User: The target is a cupin domain-containing protein: MAQEYIKFNDTIIHQPDEFSESFASTSTNDSGRTQDGVAHNTFMFTVENFSFKATHMHPWESAQIMQMIVGQQRFKAHYFSPYYGAWRDDYFYVSQGSISAKTLELGAEDLTDLSFNMICINPL
The starting binder is a nanobody: QVKLEESGGGLVQAGGSLRLSCAASGRTDLIIVDGWFRQTPGKERELVAAIEVLSGKPHYADSVKGRFTISRDNAKSTVYLQMNSLKPEDTAVYYCAALFADDLSWYWGPGTQVTVSS

Modelled complex:
């Protein structure tokens, strides 16, 4: 049994220090429930959202991740889904994120505090 | 920011057919579900049909199953509603709607009138 790693576009990337799931749900009844008690015309859509945080990256590691997620319509991720209880592949979107350099000293460059939310574009 | 524009509404005799179209422009890359809702005066807006963009999985209100078909042309970011065997009860303003992944909010078109005469 081999150790699984998070991959973006089938490439193992610098593994995150935090990979935390949240859920957001909505329904087709965005104005609230009617009082008639009949709910067969209401559908729920739930999406997984992951908070990704990474520190202590070489410049090539942070560049690799950023080039896969910045300005991209979507990217494929191999990830562990707590909902499915398994490693799986799906497509994700990143709307915003941030990164810092701890130091830009030549030969000691250290990119840190890479942070973004990745939103699964396939509802559960 | 997305802009939704419906077309294809109008007057039709009972038993007839109409095809509604909704073209999306702007941030269409964030749409995860497209749908059609309808509203009659004095009633709340109700779902007619929805389609998941990536999987293609459709959802239908019970009142339209077997008569209406939702489909999507992903390359054009255009969703369609084929309405067959129309009944006077289908008379309503039909709204195109898009669910955004980013905020899980529905965004709406201006609506198109569909009138089914007996």
């Amino acid at each position: 049994m081999a150790q699984e790693y998070i991959k973006f576009n089938d490439t193992i990337i610098h593994q995150p220090d935090e990979f935390s799931e949240s859920f957001a749900s909505t329904s087709t009844n965005d104005s609230g429930r009617t009082q008639d008690g009949v709910a067969h015309n209401t559908f729920m859509f739930t999406v997984e959202n992951f908070s990704f945080k990474a520190t202590h990256m070489h410049p090539w590691e942070s560049a690799q991740i950023m080039q896969m997620i910045v300005g991209q319509q979507r990217f494929k991720a191999h990830y562990f889904s707590p909902y499915y209880g398994a490693w799986r592949d799906d497509y994700f979107y990143v709307s915003q994120g941030s990164i810092s350099a701890k130091t830009l000293e030549l030969g000691a460059e250290d990119l840190t505090d890479l942070s973004f939310n990745m939103i699964c574009i396939n509802p559960l | 920011q997305v802009k939704l524009e419906e077309s294809g509404g109008g007057l039709v005799q009972a038993g007839g057919s109409l095809r509604l179209s909704c073209a999306a422009s702007g941030r269409t890359d964030l749409i995860i579900v497209d749908g059609w809702f309808r509203q009659t005066p004095g009633k709340e807006r109700e779902l007619v049909a929805a389609i998941e963009v990536l999987s293609g999985k459709p959802h239908y209100a019970d009142s339209v199953k077997g008569r209406f078909t939702i489909s999507r042309d992903n390359a054009k970011s255009t969703v369609y509603l084929q309405m067959n065997s129309l009944k006077p009860e289908d008379t309503a303003v039909y709204y195109c709607a898009a669910l955004f992944a980013d905020d899980l909010s529905w965004y709406w078109g201006p609506g198109t009138q569909v009138t089914v005469s007996s």
How does it sit?

Expert: All structures and binding effects here are model predictions, not experimental findings. Numbering runs sequentially along each chain, without an antibody scheme. CDR1 lies against target Q73, Y93, I121 and F45, CDR2 against target F43, F45 and the region around I121, and CDR3 along the target's A24–S27 strand. Framework residues touch target T28, N41 and F43.

User: The first round mutates the binder with I32→V/H59→W/D102→N. I32 touches target I121, H59 rests on target F43 and F45, and D102 hydrogen-bonds to target S95. Is binding tightened or loosened?

Expert: Greatly loosened, the prediction says, so the start remains the parent sequence. No reliable pose emerges. Tryptophan might crowd the phenylalanines, but the mutations cannot be separated.

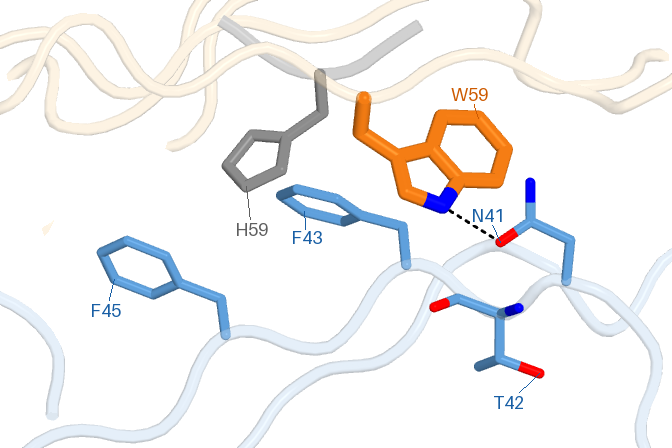
H59→W beside target N41, T42, F43 and F45, with old side chains gray, new ones orange and target residues blue. Each close-up shows one of several predicted models, with close polar atoms joined by dashes; the description keeps to bonds found in a majority of the models.

User: Next is D29→I/V33→W/L104→N. D29 touches target Q73, V33 target F45, and L104 target A24, S25, T26 and V47. How does this compare with the parent sequence?

Expert: It is predicted to bind far worse and is dropped. Its placement is uncertain, though tryptophan may be too large beside target F45, and asparagine too polar to replace leucine.

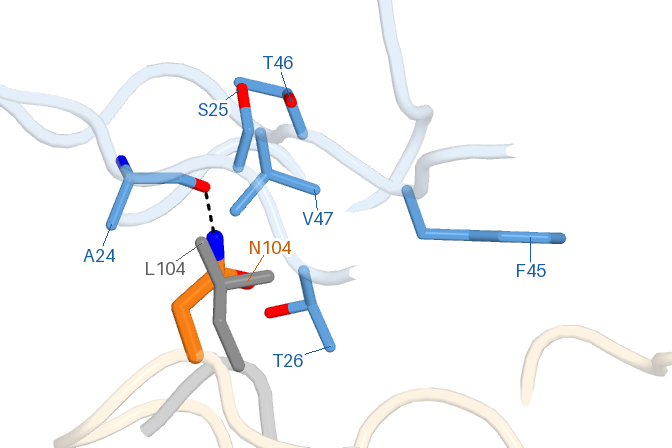
L104→N with target A24, S25, T26, F45 and V47.

User: How does L30→G/D102→E affect recognition? L30 leans on target Y93, and D102 bonds to target S95.

Expert: Predicted recognition is essentially the same, and the parent sequence stays. Glycine only grazes target Y93, while glutamate keeps the hydrogen bond. The leucine's contact therefore seems dispensable here.

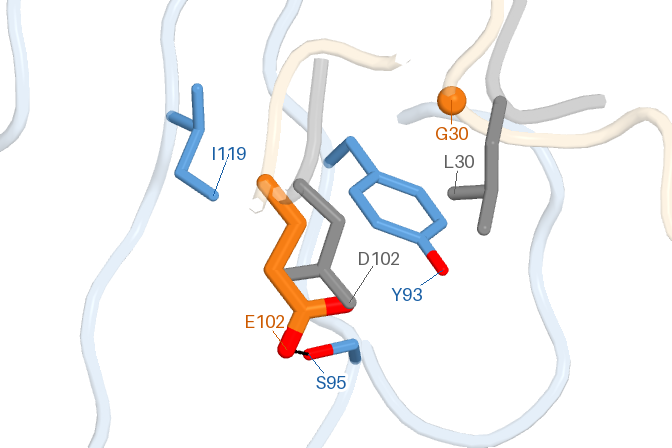
L30→G/D102→E near target Y93, S95 and I119.

User: I32→Y/H59→T/L104→Y replaces residues touching target I121, the F43/F45 pair and the A24–T26 stretch, respectively. Tighter or looser?

Expert: Much looser, by the look of the prediction, and it is discarded. There is no dependable pose. The tyrosines may overfill spaces suited to aliphatic side chains.

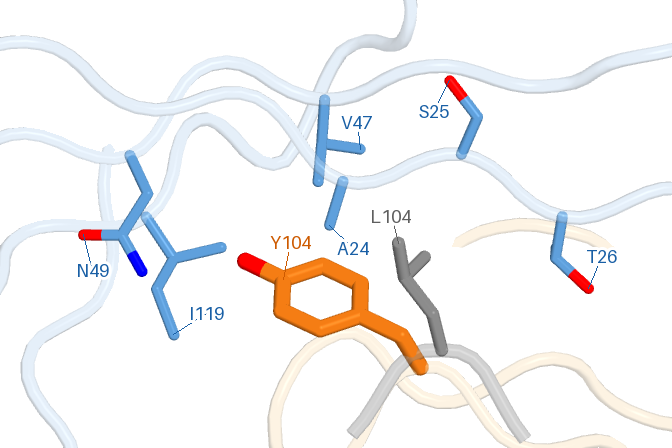
L104→Y near target A24, S25, T26 and V47, with the variant laid onto the earlier design's pose.

User: I32→Y/H59→N/L104→V alters those same contacts. How does it compare?

Expert: Predicted binding is again far worse, with no trustworthy pose, so nothing carries forward. Valine is smaller than leucine, so excess bulk at 104 cannot explain both rounds. The shared I32→Y or the loss of histidine could.

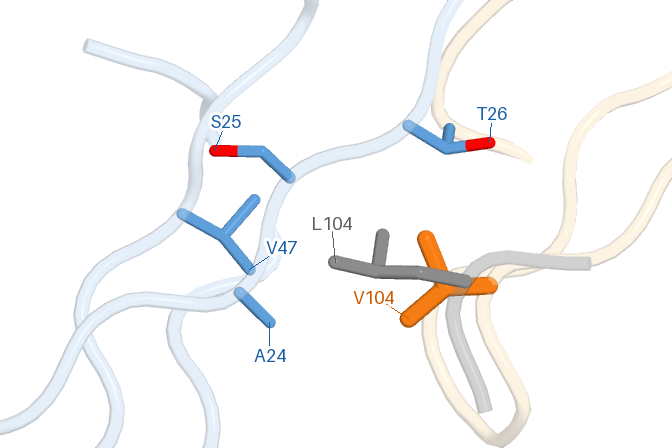
L104→V with target A24, S25, T26 and V47.

User: What does D29→F/A101→V do to recognition? D29 meets target Q73, and A101 just brushes target I119.

Expert: Predicted recognition improves, and this becomes the parent sequence. F29 still lies on target Q73, and V101 reaches target Y93, I119 and I121, although binder L104 loses target T26. Valine plausibly fills a hydrophobic gap, but phenylalanine may contribute too.

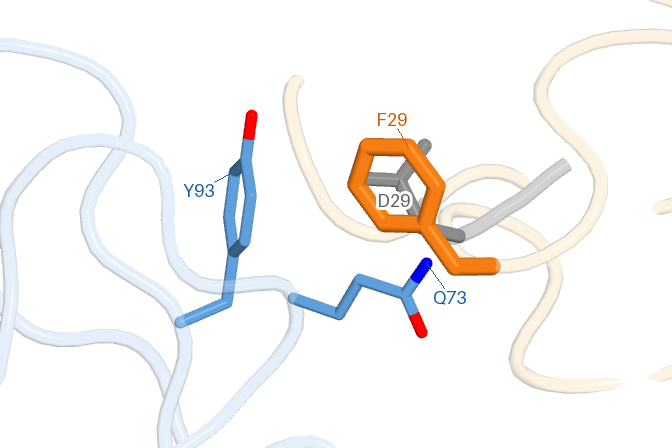
D29→F beside target Q73 and Y93.

User: Now L30→R/L54→Y/S55→I. L30 touches target Y93, L54 touches target Y91, I121 and N122, and S55 grazes target N122. Does binding tighten or loosen?

Expert: Seemingly neither, in the model, so the parent sequence stands. R30 hydrogen-bonds to target Y93, Y54 trades target I121 for R74, and I55 remains peripheral. Gains and losses may cancel.

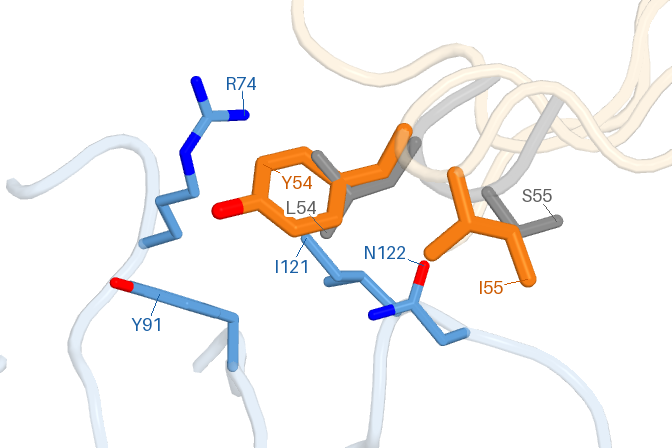
L54→Y/S55→I with target R74, Y91, I121 and N122.

User: And how does L54→Y/K57→R/D102→S compare? L54 has those same neighbors, K57 has no stable contact, and D102 now only skims target Y93.

Expert: It is predicted to bind better and becomes the parent sequence. The pose shifts, Y54 lies against target R74 and I121, and R57 hydrogen-bonds to the backbone of target P123 and L124. S102 stays marginal. Arginine's several hydrogen-bond donors suit backbone oxygens, a likely but unisolated source of the gain.

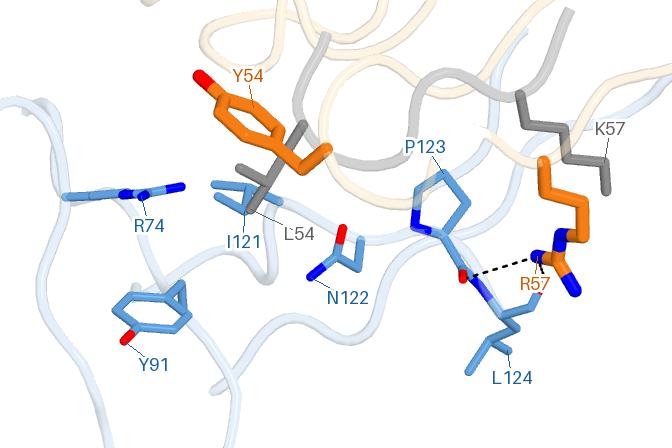
L54→Y/K57→R with target R74, Y91 and I121–L124.

User: F29, L30 and I32 rest on target Q73, Y93 and I121, respectively. How is recognition affected by F29→Y/L30→Q/I32→T?

Expert: It suffers badly in the prediction, and the variant is dropped. Y29 keeps target Q73, Q30 hydrogen-bonds to target Y93, and T32 to the target's I121 backbone. But the pose moves, binder A50 leaves target F45, and binder R57 loses its bond to target P123. New polar contacts apparently fail to repay the lost packing and anchoring.

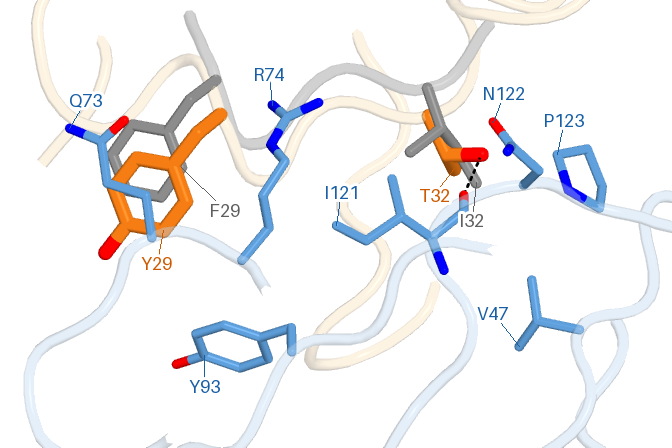
F29→Y/I32→T with target Q73, R74, Y93 and I121.

User: Take A50→P/Y54→R/S102→T. A50 touches target F45, Y54 target R74 and I121, and S102 grazes target Y93. Tightened or loosened?

Expert: Sharply loosened, as modelled, so it is set aside. In a shifted pose, P50 meets target F43, R54 target N122, and T102 target Y93, while binder E52 and R57 lose their contacts with target P123. Arginine may be repelled by target R74, or proline may distort CDR2.

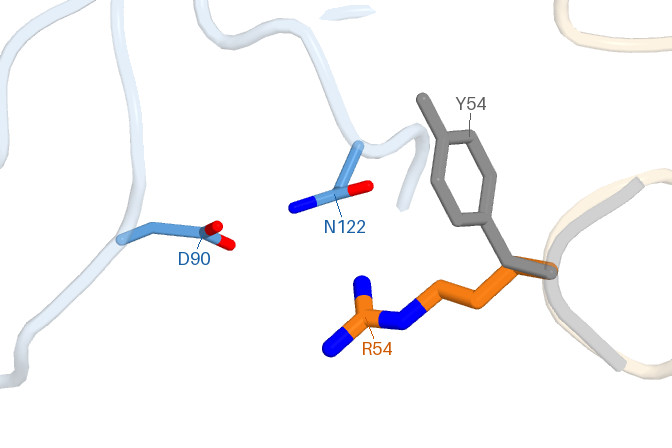
Y54→R near target D90 and N122, with the old binder laid onto the new pose.

User: How does F29→T/Y54→W/S55→V compare? F29 sits on target Q73, Y54 on target R74 and I121, and S55 hardly reaches target N122.

Expert: It is expected to bind comparably, and the parent sequence stays. T29 and W54 keep those partners and V55 settles against target N122, though binder L99 leaves target F45. Another aromatic ring seems acceptable at 54, and 29 may not need one.

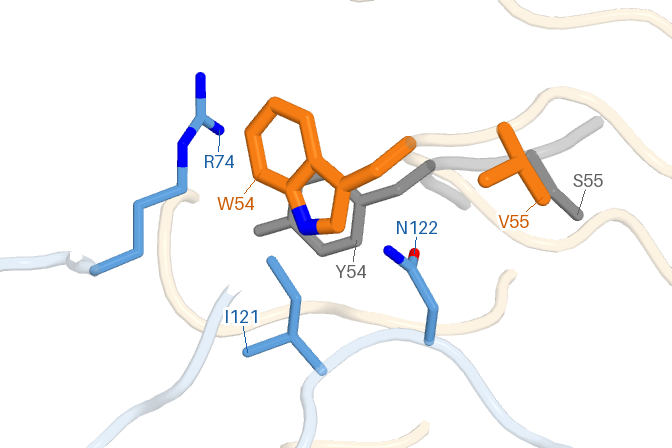
Y54→W/S55→V with target R74, I121 and N122.

User: V33 touches target F45, and E52 now touches target P123. What happens to recognition with V33→Y/E52→L?

Expert: Predicted recognition suffers greatly, and both mutations are discarded. No convincing pose forms. As with tryptophan earlier, a ring may not fit at 33, though losing the glutamate could also matter.

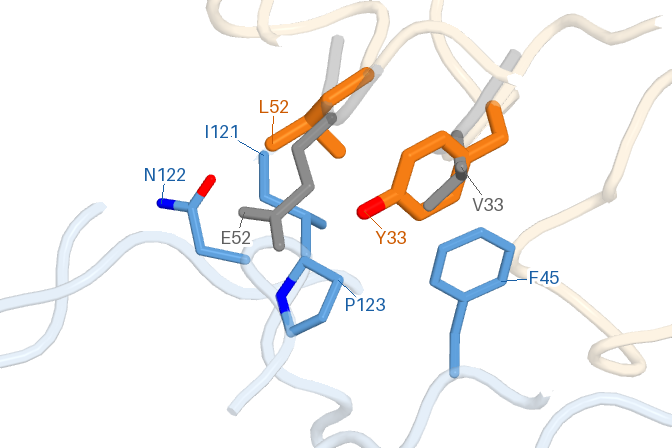
V33→Y/E52→L with target F45, I121, N122 and P123.

User: In D34→M/S105→Q/W106→F, neither D34 nor S105 has a steady partner, and W106 by now rests only on target F45. Does the grip tighten or loosen?

Expert: It tightens, according to the prediction, giving a new parent sequence. F106 contacts target T26 as well as F45, while M34 and Q105 make no lasting contact. The smaller ring may seat better, although the other mutations could help indirectly by shaping the loops.

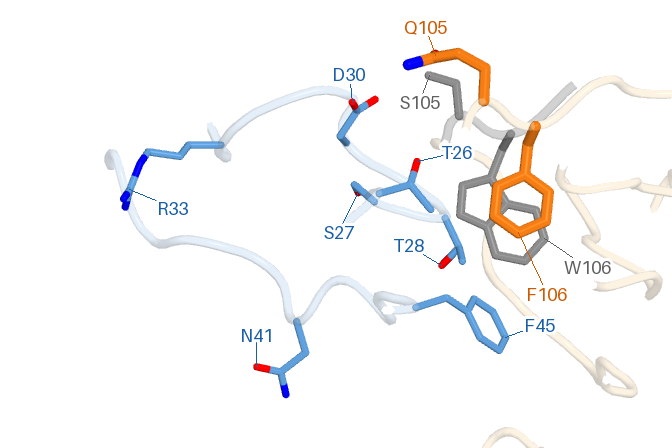
W106→F/S105→Q near target T26, S27, T28 and F45.

User: With L30 on target Y93 and H59 on target F43 and F45, how does L30→I/H59→W compare?

Expert: It is predicted to bind worse and is not kept. I30 touches target Q73 and Y93, but W59 holds neither phenylalanine. Binder F29 also loses target Q73, and binder L47 moves from target F43 to M44. Since position 30 tolerates glycine and arginine in earlier rounds, losing histidine is the likelier cause.

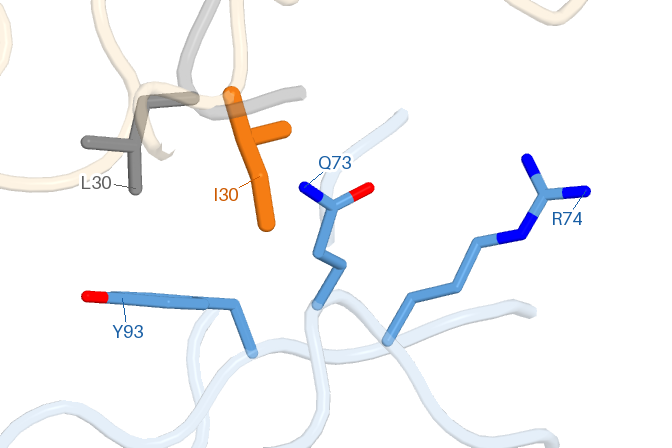
L30→I with target Q73, R74 and Y93.

User: What about recognition after I32→Y/Y54→I/R57→Q? I32 touches target I121, Y54 target R74 and I121, and R57 bonds to the target's P123 and L124 backbone.

Expert: It suffers heavily in the model, so the parent sequence holds. The binder repositions, with Y32 on target V47 and P123, I54 on target I121 and N122, and Q57 unengaged. Binder L104 loses target V47. Tyrosine may displace it just as the arginine anchor disappears.

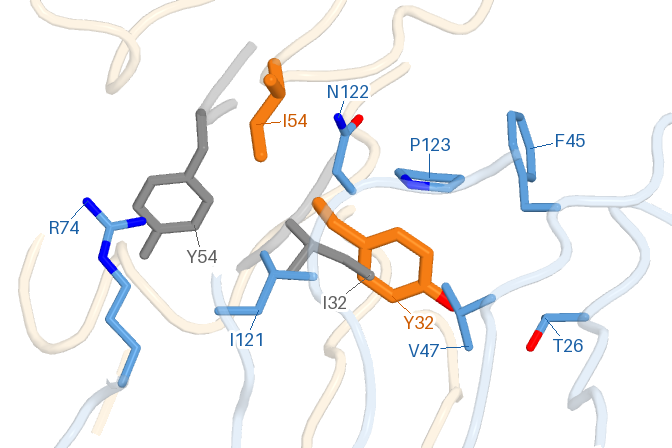
Y54→I/I32→Y with target V47, R74, I121, N122 and P123.

User: F29→H/R57→V changes the contact with target Q73 and those same backbone bonds. Tighter or looser?

Expert: Looser, going by the prediction, and it is not adopted. H29 still touches target Q73, whereas V57 has no steady partner. Valine's side chain cannot donate hydrogen bonds, which points to position 57 as the probable cause.

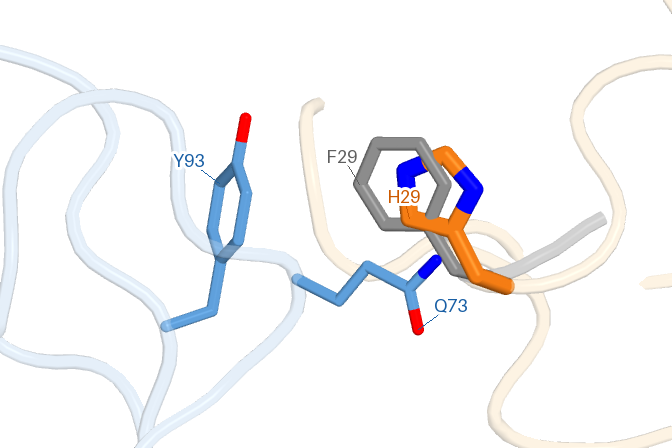
F29→H beside target Q73 and Y93.

User: How does V33→N/R57→M/V101→G compare? V33 touches target F45, R57 the target's P123 and L124 backbone, and V101 target Y93 and I119.

Expert: It is predicted to bind far worse and is dropped. No credible pose appears. Giving up hydrophobic packing and arginine's hydrogen bonds together may be too much.

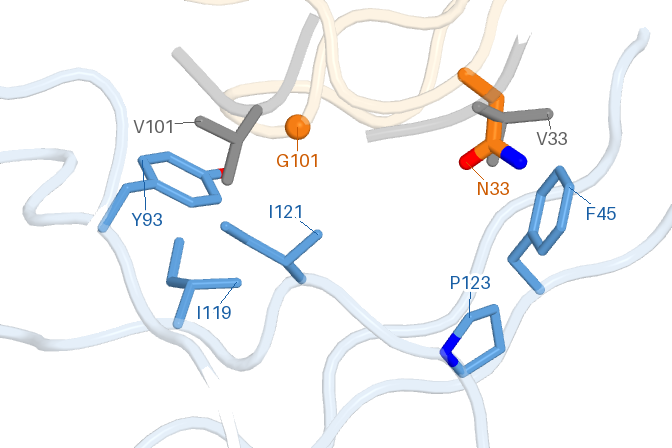
V101→G/V33→N with target F45, Y93, I119, I121 and P123.

User: Which design comes out best, and what does this target want?

Expert: The best carries D29→F/D34→M/L54→Y/K57→R/A101→V/D102→S/S105→Q/W106→F: QVKLEESGGGLVQAGGSLRLSCAASGRTFLIIVMGWFRQTPGKERELVAAIEVYSGRPHYADSVKGRFTISRDNAKSTVYLQMNSLKPEDTAVYYCAALFVSDLQFYWGPGTQVTVSS

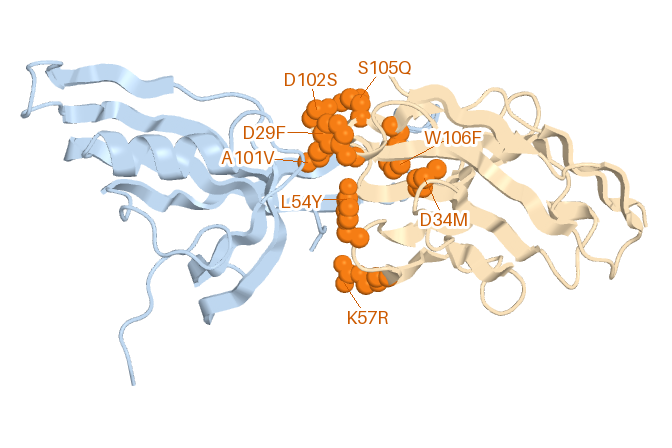
The whole final complex, target pale blue and binder pale orange, with side chains that differ from the start as orange spheres.

Expert: Its predicted binding is far better than the start's, with a confidently modelled interface. Because mutations come in groups, each position's preference is an inference.

The predictions favor close packing around target F45, supplied by binder V33, A50, H59, L99 and F106. They favor medium aliphatic side chains nearby: binder I32 on target I121, V101 on target Y93 and I119, and L104 on target A24 and V47. Around the target's final loop, they favor an aromatic at binder 54, against target R74 and I121, and arginine at binder 57 to bond with the backbone of target P123 and L124. Binder positions 29, 30, 55 and 102 look more forgiving.

The changes to avoid, as modelled, are large rings or polar side chains at binder 32 and 33, a positive charge at 54, and replacing binder R57, H59 or L104.